The chemical problem at this site was to cover nonpolar side chains while also accommodating the charges around them. The target, a MmcQ/YjbR family DNA-binding protein from a Saprospirales bacterium, presented Ile3, Leu20, Leu27 and Leu41 among acidic residues such as Glu18, Asp23, Glu24 and Asp42, and the basic Arg7. All structures and binding effects described here were computed, not measured.

Target sequence: MDIVSFRDYVIEKKGVTEDLPFDESILAFRIGNKIFALTNLDAAEFSINLKGNPQDNITNREKYPEAVFPGYHMNKQHWNTVFPNKNLPAELFFQMVDQSFNLVYQSLPKKVRESLQK

Starting nanobody sequence: QVQLVESGGGLVQAGDSLTLSCAASGRTRDTLFYGWFRQHPGKEREFVASIIRFLDKTYYADSVKGRFTISRDDVKNMVYLQMNSLKPEDTAVYYCAATTRTGRPTTVEPYDYWGQGTQVTVSS

Numbering ran sequentially along each chain, without an antibody numbering scheme. Initially, the nanobody's CDR2 loop lay against target Arg7, Glu18, Leu20, Glu24 and Leu27, while CDR1 and CDR3 met target Ile3 and Leu41. Every mutation was made in the nanobody, and each mutant was compared with the working design, the best one up to that point.

## Mutant 1

With lysine in place of Tyr59 (CDR2) and arginine in place of Gly103 (CDR3), predicted binding was much weaker. Tyr59 had hydrogen-bonded to the backbone of target Glu24, and Gly103 had made backbone-to-backbone hydrogen bonds with target Leu41 and Ala43. So close an approach may have left little room for arginine, but no reliable complex emerged to show it.

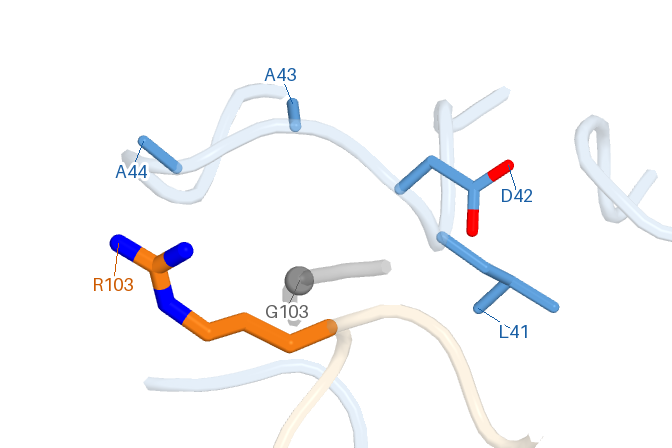
Arginine in place of Gly103 near target Leu41, Asp42 and Ala43, with the old side chain gray, the new one orange and target residues blue. In every panel, a dashed line is a polar contact in that particular model; only those that persist from model to model count as bonds in the text.

## Mutant 2

Asparagine in place of Arg104 (CDR3) sent computed binding sharply down, leaving the pose uncertain. The arginine had only grazed target Asp42, so its positive charge may have mattered more than that contact suggested.

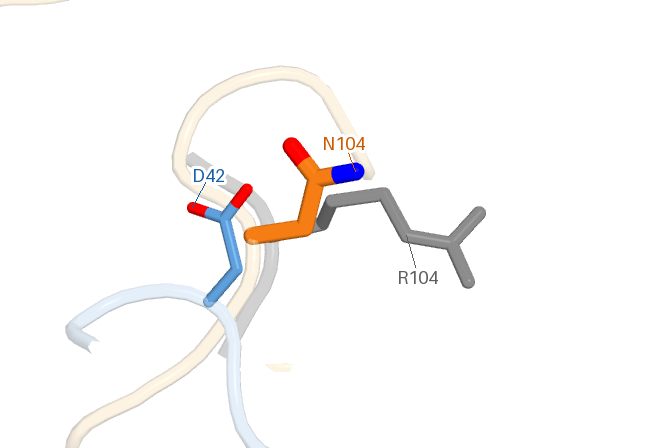
Asparagine in place of Arg104 near target Asp42, laid onto the earlier pose.

## Mutant 3

Valine in place of Thr102 (CDR3) made predicted binding stronger. Threonine had touched target Ile3 and Leu41 and hydrogen-bonded to the Ala43 backbone. Valine gave up that bond but lay against all three, plus target Glu45 and Phe46, while binder Arg104 gained a salt bridge and a backbone hydrogen bond with target Asp42. Exchanging hydroxyl for methyl at nearly constant size apparently suited this largely nonpolar pocket. This became the working design.

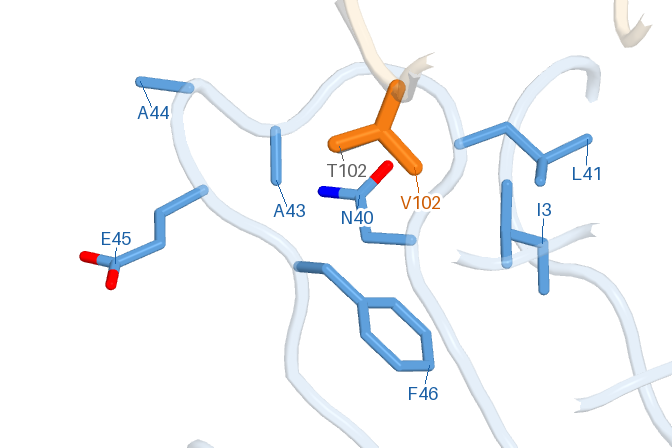
Valine in place of Thr102 among target Ile3, Leu41, Ala43, Glu45 and Phe46.

## Mutant 4

Alanine in place of Asp30 (CDR1), isoleucine in place of Phe54 (CDR2) and arginine in place of Tyr59 scored far below the working design, with no dependable pose. Asp30 had merely brushed target Val4, whereas Phe54 had spanned target Arg7, Glu18 and Leu27. Losing that ring, or Tyr59's hydrogen bond, was a plausible cause.

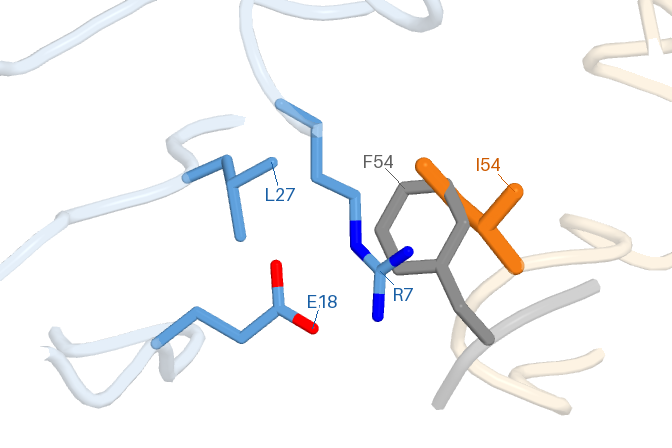
Isoleucine in place of Phe54 near target Arg7, Glu18 and Leu27.

## Mutant 5

Alanine in place of Phe54, glutamine in place of Lys57 (CDR2) and valine in place of Thr100 (CDR3) weakened predicted binding greatly, and no pose was trustworthy. Besides the ring, this removed a lysine that had rested on target Leu20 and a threonine lightly touching target Asp2, Ile3 and Val4. Their effects could not be separated.

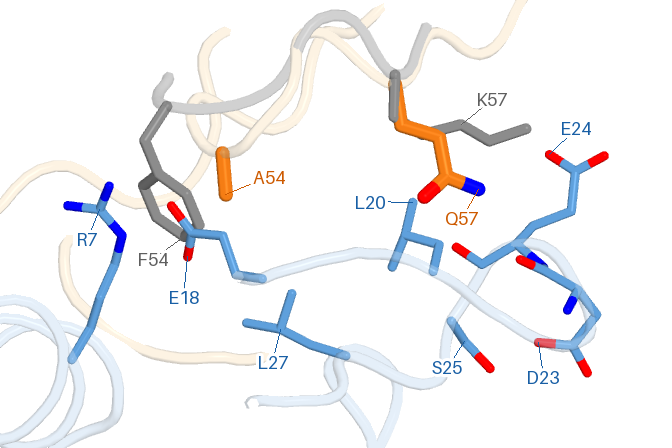
Alanine in place of Phe54 and glutamine in place of Lys57 near target Arg7, Glu18, Leu20 and Leu27, laid onto the earlier pose.

## Mutant 6

With arginine in place of Pro110 (CDR3), computed binding fell steeply. Neither residue touched the target consistently, yet binder Phe33, Val102 and Arg104 lost packing against target Leu41, Phe46 and Asp42, respectively. In this background, removing proline's rigid ring may have shifted the loop.

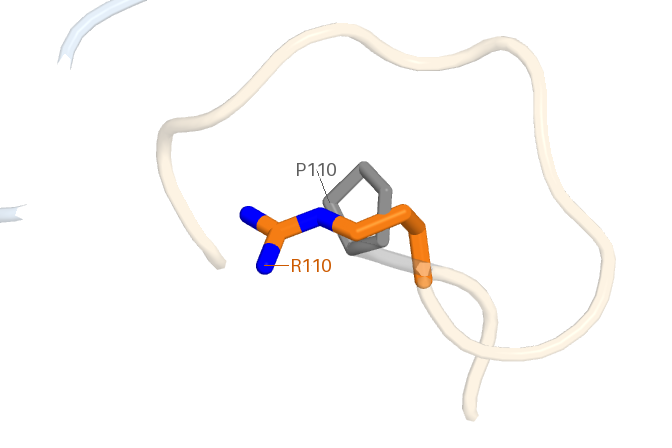
Arginine in place of Pro110, with no target residue close enough to draw.

## Mutant 7

Arginine in place of Lys57 scored below the working design. It kept the charge and the contact with target Leu20, and added a hydrogen bond to the backbone of target Asp23. These contacts did not explain the decline; an extra hydrogen bond did not guarantee a better prediction.

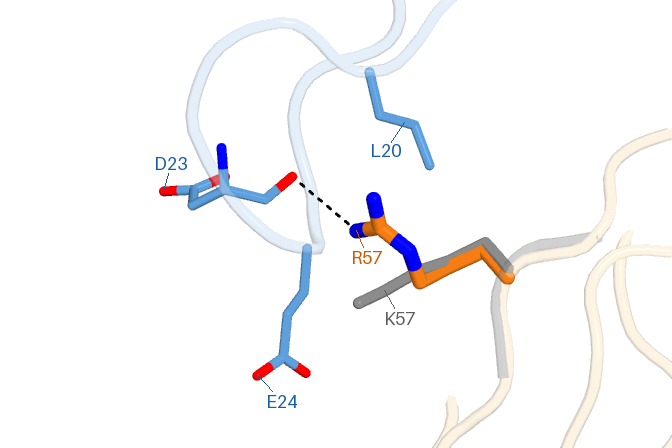
Arginine in place of Lys57 near target Leu20, Asp23 and Glu24.

## Mutant 8

Glutamate in place of Arg29 (CDR1) and tyrosine in place of Asp30 gave much weaker predicted binding and no settled complex. Arg29 had formed a salt bridge with target Asp8, so reversing its charge probably introduced repulsion. The bulky tyrosine near target Val4 could also have contributed.

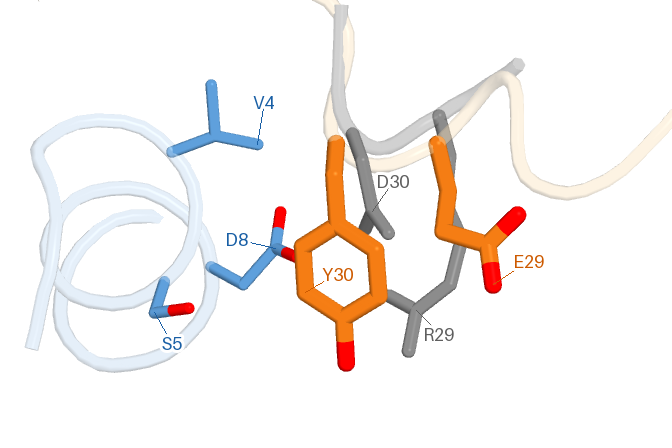
Glutamate in place of Arg29 and tyrosine in place of Asp30 near target Val4 and Asp8, laid onto the earlier pose.

## Mutant 9

Computed binding dropped heavily with leucine in place of Ile52 (CDR2) and aspartate in place of Lys57, and the pose became unreliable. Ile52 had just reached target Leu20 and Leu41. Aspartate lacked lysine's long carbon chain for covering Leu20 and brought negative charge toward target Glu24, either of which might have hurt.

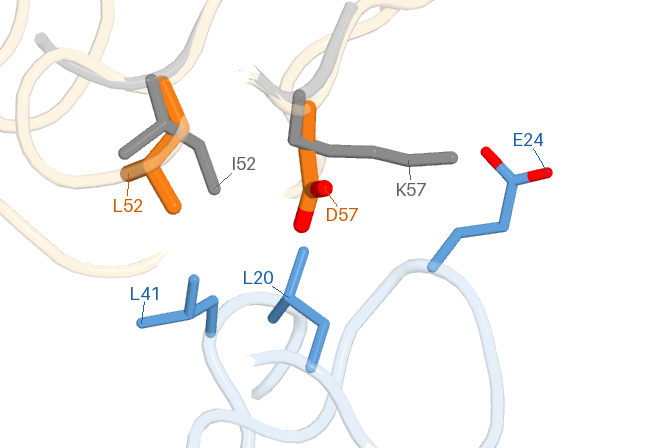
Leucine in place of Ile52 and aspartate in place of Lys57 near target Leu20, Glu24 and Leu41, laid onto the earlier pose.

## Mutant 10

Arginine in place of Lys57, paired with leucine in place of Val102, scored far below the working design and yielded no credible pose. The arginine alone had cost less, suggesting that the longer leucine fitted poorly where valine had nestled among target Ile3, Leu41 and Phe46.

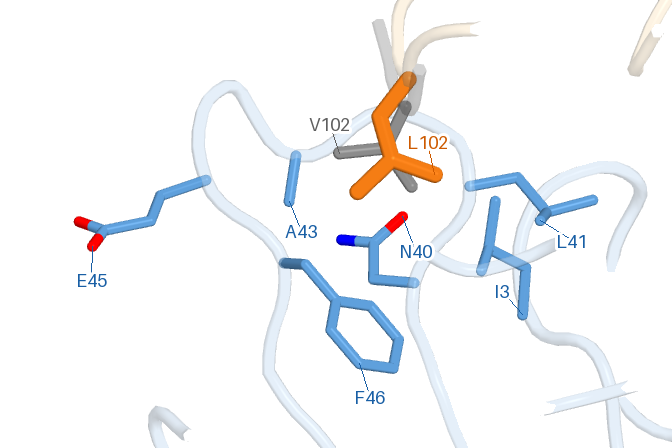
Leucine in place of Val102 near target Ile3, Leu41 and Phe46.

## Mutant 11

Serine in place of Asp30, arginine in place of Phe33 (CDR1) and serine in place of Thr107 (CDR3) raised computed binding. Position 33 traded nonpolar contact with target Leu41 for a salt bridge with target Asp42, which binder Arg104 released. Ser30 still only skimmed target Val4, and position 107 had no lasting contact. The new charge pairing was an attractive explanation, but no mutant isolated it. All three mutations were carried forward.

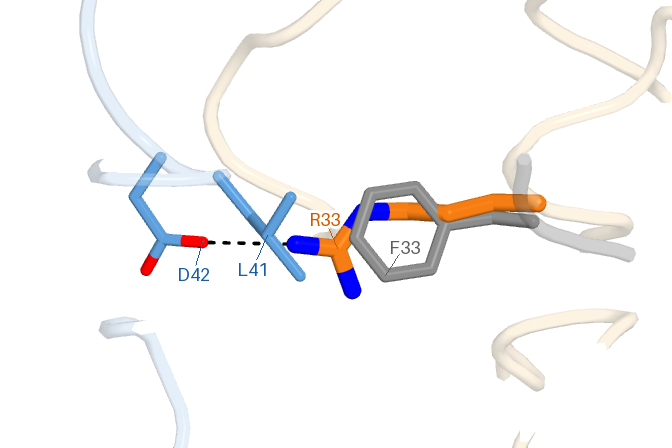
Arginine in place of Phe33 near target Leu41 and Asp42.

## Mutant 12

With isoleucine in place of Leu32 (CDR1) and tyrosine in place of Lys57, predicted binding was far weaker. Ile32 still met target Ile3. Tyr57 kept target Leu20 but lost lysine's contact with target Glu24, whose backbone now hydrogen-bonded to binder Arg33 instead of Tyr59. Removing a positive charge beside this acidic loop may have disturbed the fit.

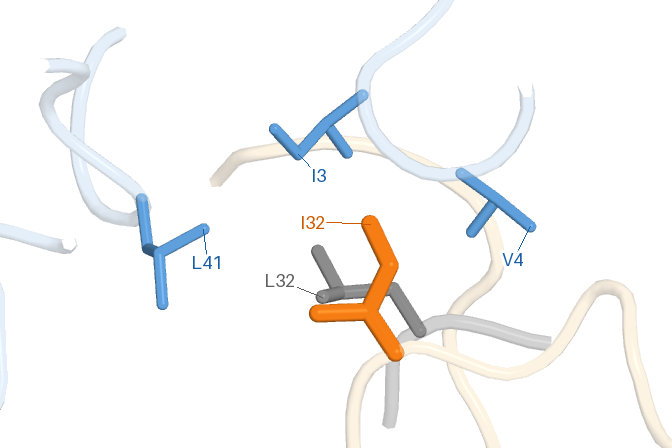
Isoleucine in place of Leu32 near target Ile3, Val4 and Leu41.

## Mutant 13

Tyrosine in place of Phe54 lowered computed binding greatly. The ring stayed against target Arg7 and Glu18 but lost Leu27. The added hydroxyl perhaps prevented it from seating against that nonpolar side chain.

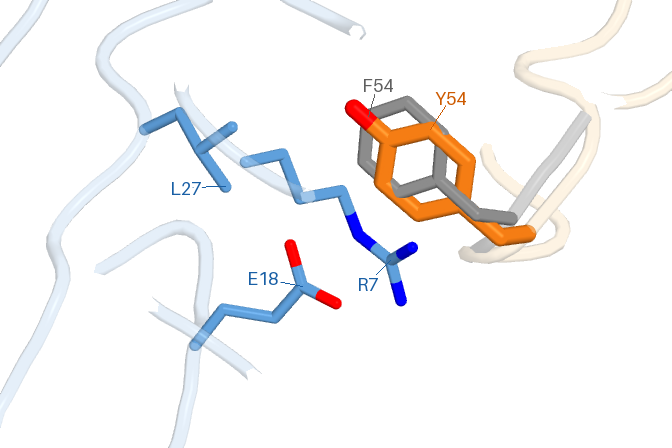
Tyrosine in place of Phe54 near target Arg7, Glu18 and Leu27.

## Mutant 14

Isoleucine in place of Leu32, leucine in place of Lys57 and asparagine in place of Tyr59 scored far below the working design, without a convincing pose. Leu32 had touched target Ile3, and both Lys57 and Tyr59 had engaged target Glu24. Their shorter replacements may have failed to reach that loop.

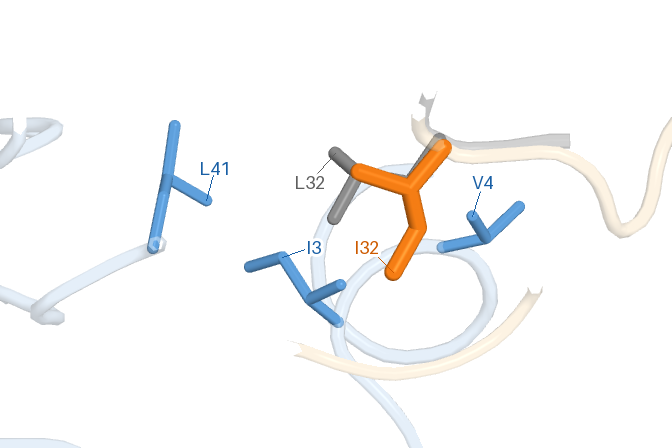
Isoleucine in place of Leu32 beside target Ile3, Val4 and Leu41.

## Mutant 15

Predicted binding was much weaker with alanine in place of Leu55 (CDR2), phenylalanine in place of Lys57 and valine in place of Thr106 (CDR3). Alanine lost leucine's contacts with target Glu18 and Leu20, and Phe57 kept target Leu20 but not Glu24. Position 106 stayed off the interface, so the thinner CDR2 contact seemed the likelier cause.

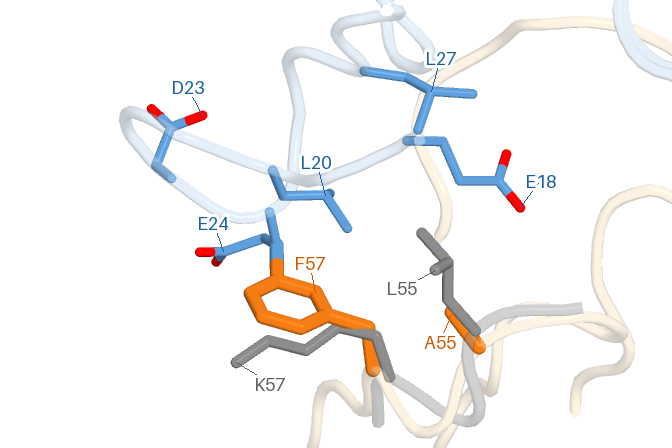
Alanine in place of Leu55 and phenylalanine in place of Lys57 near target Glu18, Leu20 and Glu24.

## Mutant 16

Isoleucine in place of both Leu32 and Val102 drove computed binding far down. Ile32 added contact with target Val4 and Ile102 with target Ala43, but binder Gly103 lost its backbone hydrogen bond to Ala43. Extra bulk at 102 may have displaced the loop, although Ile32 shared the suspicion.

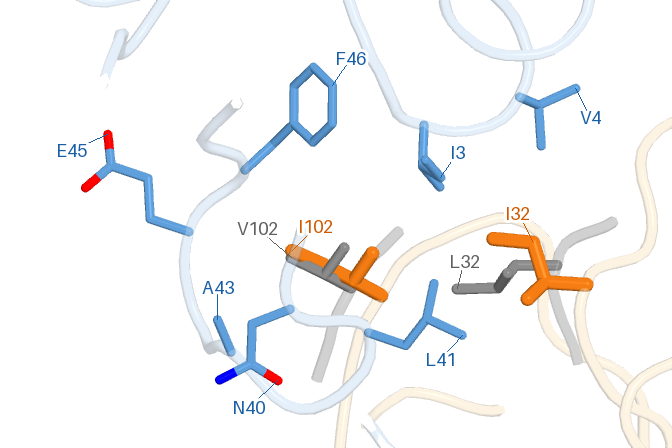
Isoleucine in place of Leu32 and Val102 near target Ile3, Val4, Leu41, Ala43 and Phe46.

## Mutant 17

Alanine in place of Thr58 (CDR2) and arginine in place of Pro110 scored above the working design. Neither old residue had held the target, nor did Ala58, but Arg110 lay against target Ala44 and hydrogen-bonded to its backbone. Binder Lys57 gained a hydrogen bond to the target Asp23 backbone, and Arg104 again touched target Asp42. Since Arg110 had scored poorly in mutant 6, its effect apparently depended on Ala58 or the mutations of mutant 11. Both changes were kept.

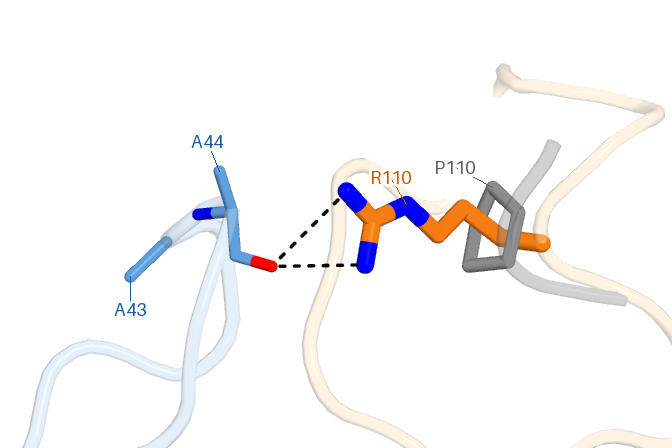
Arginine in place of Pro110 near target Ala43 and Ala44.

## Mutant 18

Threonine in place of Phe54 made predicted binding far weaker. It retained only target Arg7, losing Glu18 and Leu27, while binder Arg33 and Lys57 lost hydrogen bonds to the backbones of target Leu41 and Asp23. The small, polar side chain was probably unable to fill the ring's space.

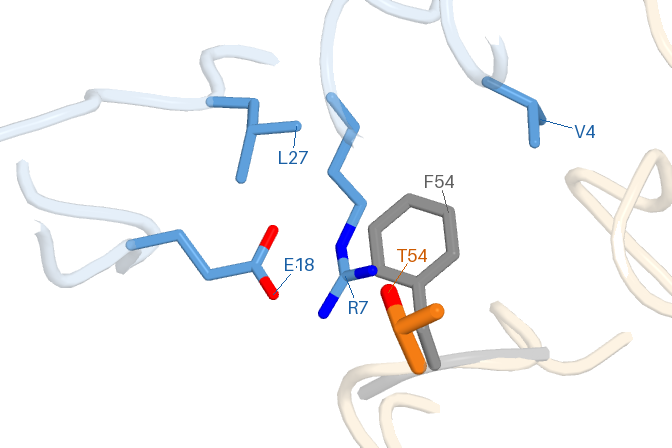
Threonine in place of Phe54 near target Arg7, Glu18 and Leu27.

## What the target asked of a binder

Mutant 17 was the best overall, scoring far above the start with a confidently modelled interface. It carried Ser30, Arg33, Ala58, Val102, Ser107 and Arg110.

Final nanobody sequence: QVQLVESGGGLVQAGDSLTLSCAASGRTRSTLRYGWFRQHPGKEREFVASIIRFLDKAYYADSVKGRFTISRDDVKNMVYLQMNSLKPEDTAVYYCAATTRVGRPTSVERYDYWGQGTQVTVSS

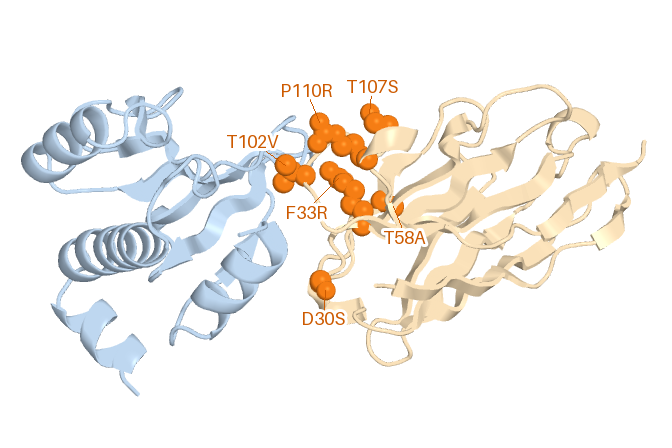
The final complex, with the target pale blue, the binder pale orange and side chains differing from the start as orange spheres.

The predictions favored two closely fitted nonpolar anchors on the binder: phenylalanine at 54, across target Arg7, Glu18 and Leu27, and valine at 102, against target Ile3, Leu41 and Phe46. Binder Leu32 and Leu55 covered target Ile3 and Leu20, while Gly103 and Tyr59 hydrogen-bonded to the target backbone.

Around these anchors, the predictions favored positive side chains facing target acids: Lys57 at Asp23, and Arg33 and Arg104 at Asp42. Binder Arg110 reached target Ala44, but was favored only in the later background.

The clearest things to avoid were a hydroxyl-bearing or smaller residue at 54, arginine at 57 and asparagine at 104. Larger residues at 102, isoleucine at 32 and acids at 29 or 57 also accompanied weaker predicted binding, though only in combination with other mutations.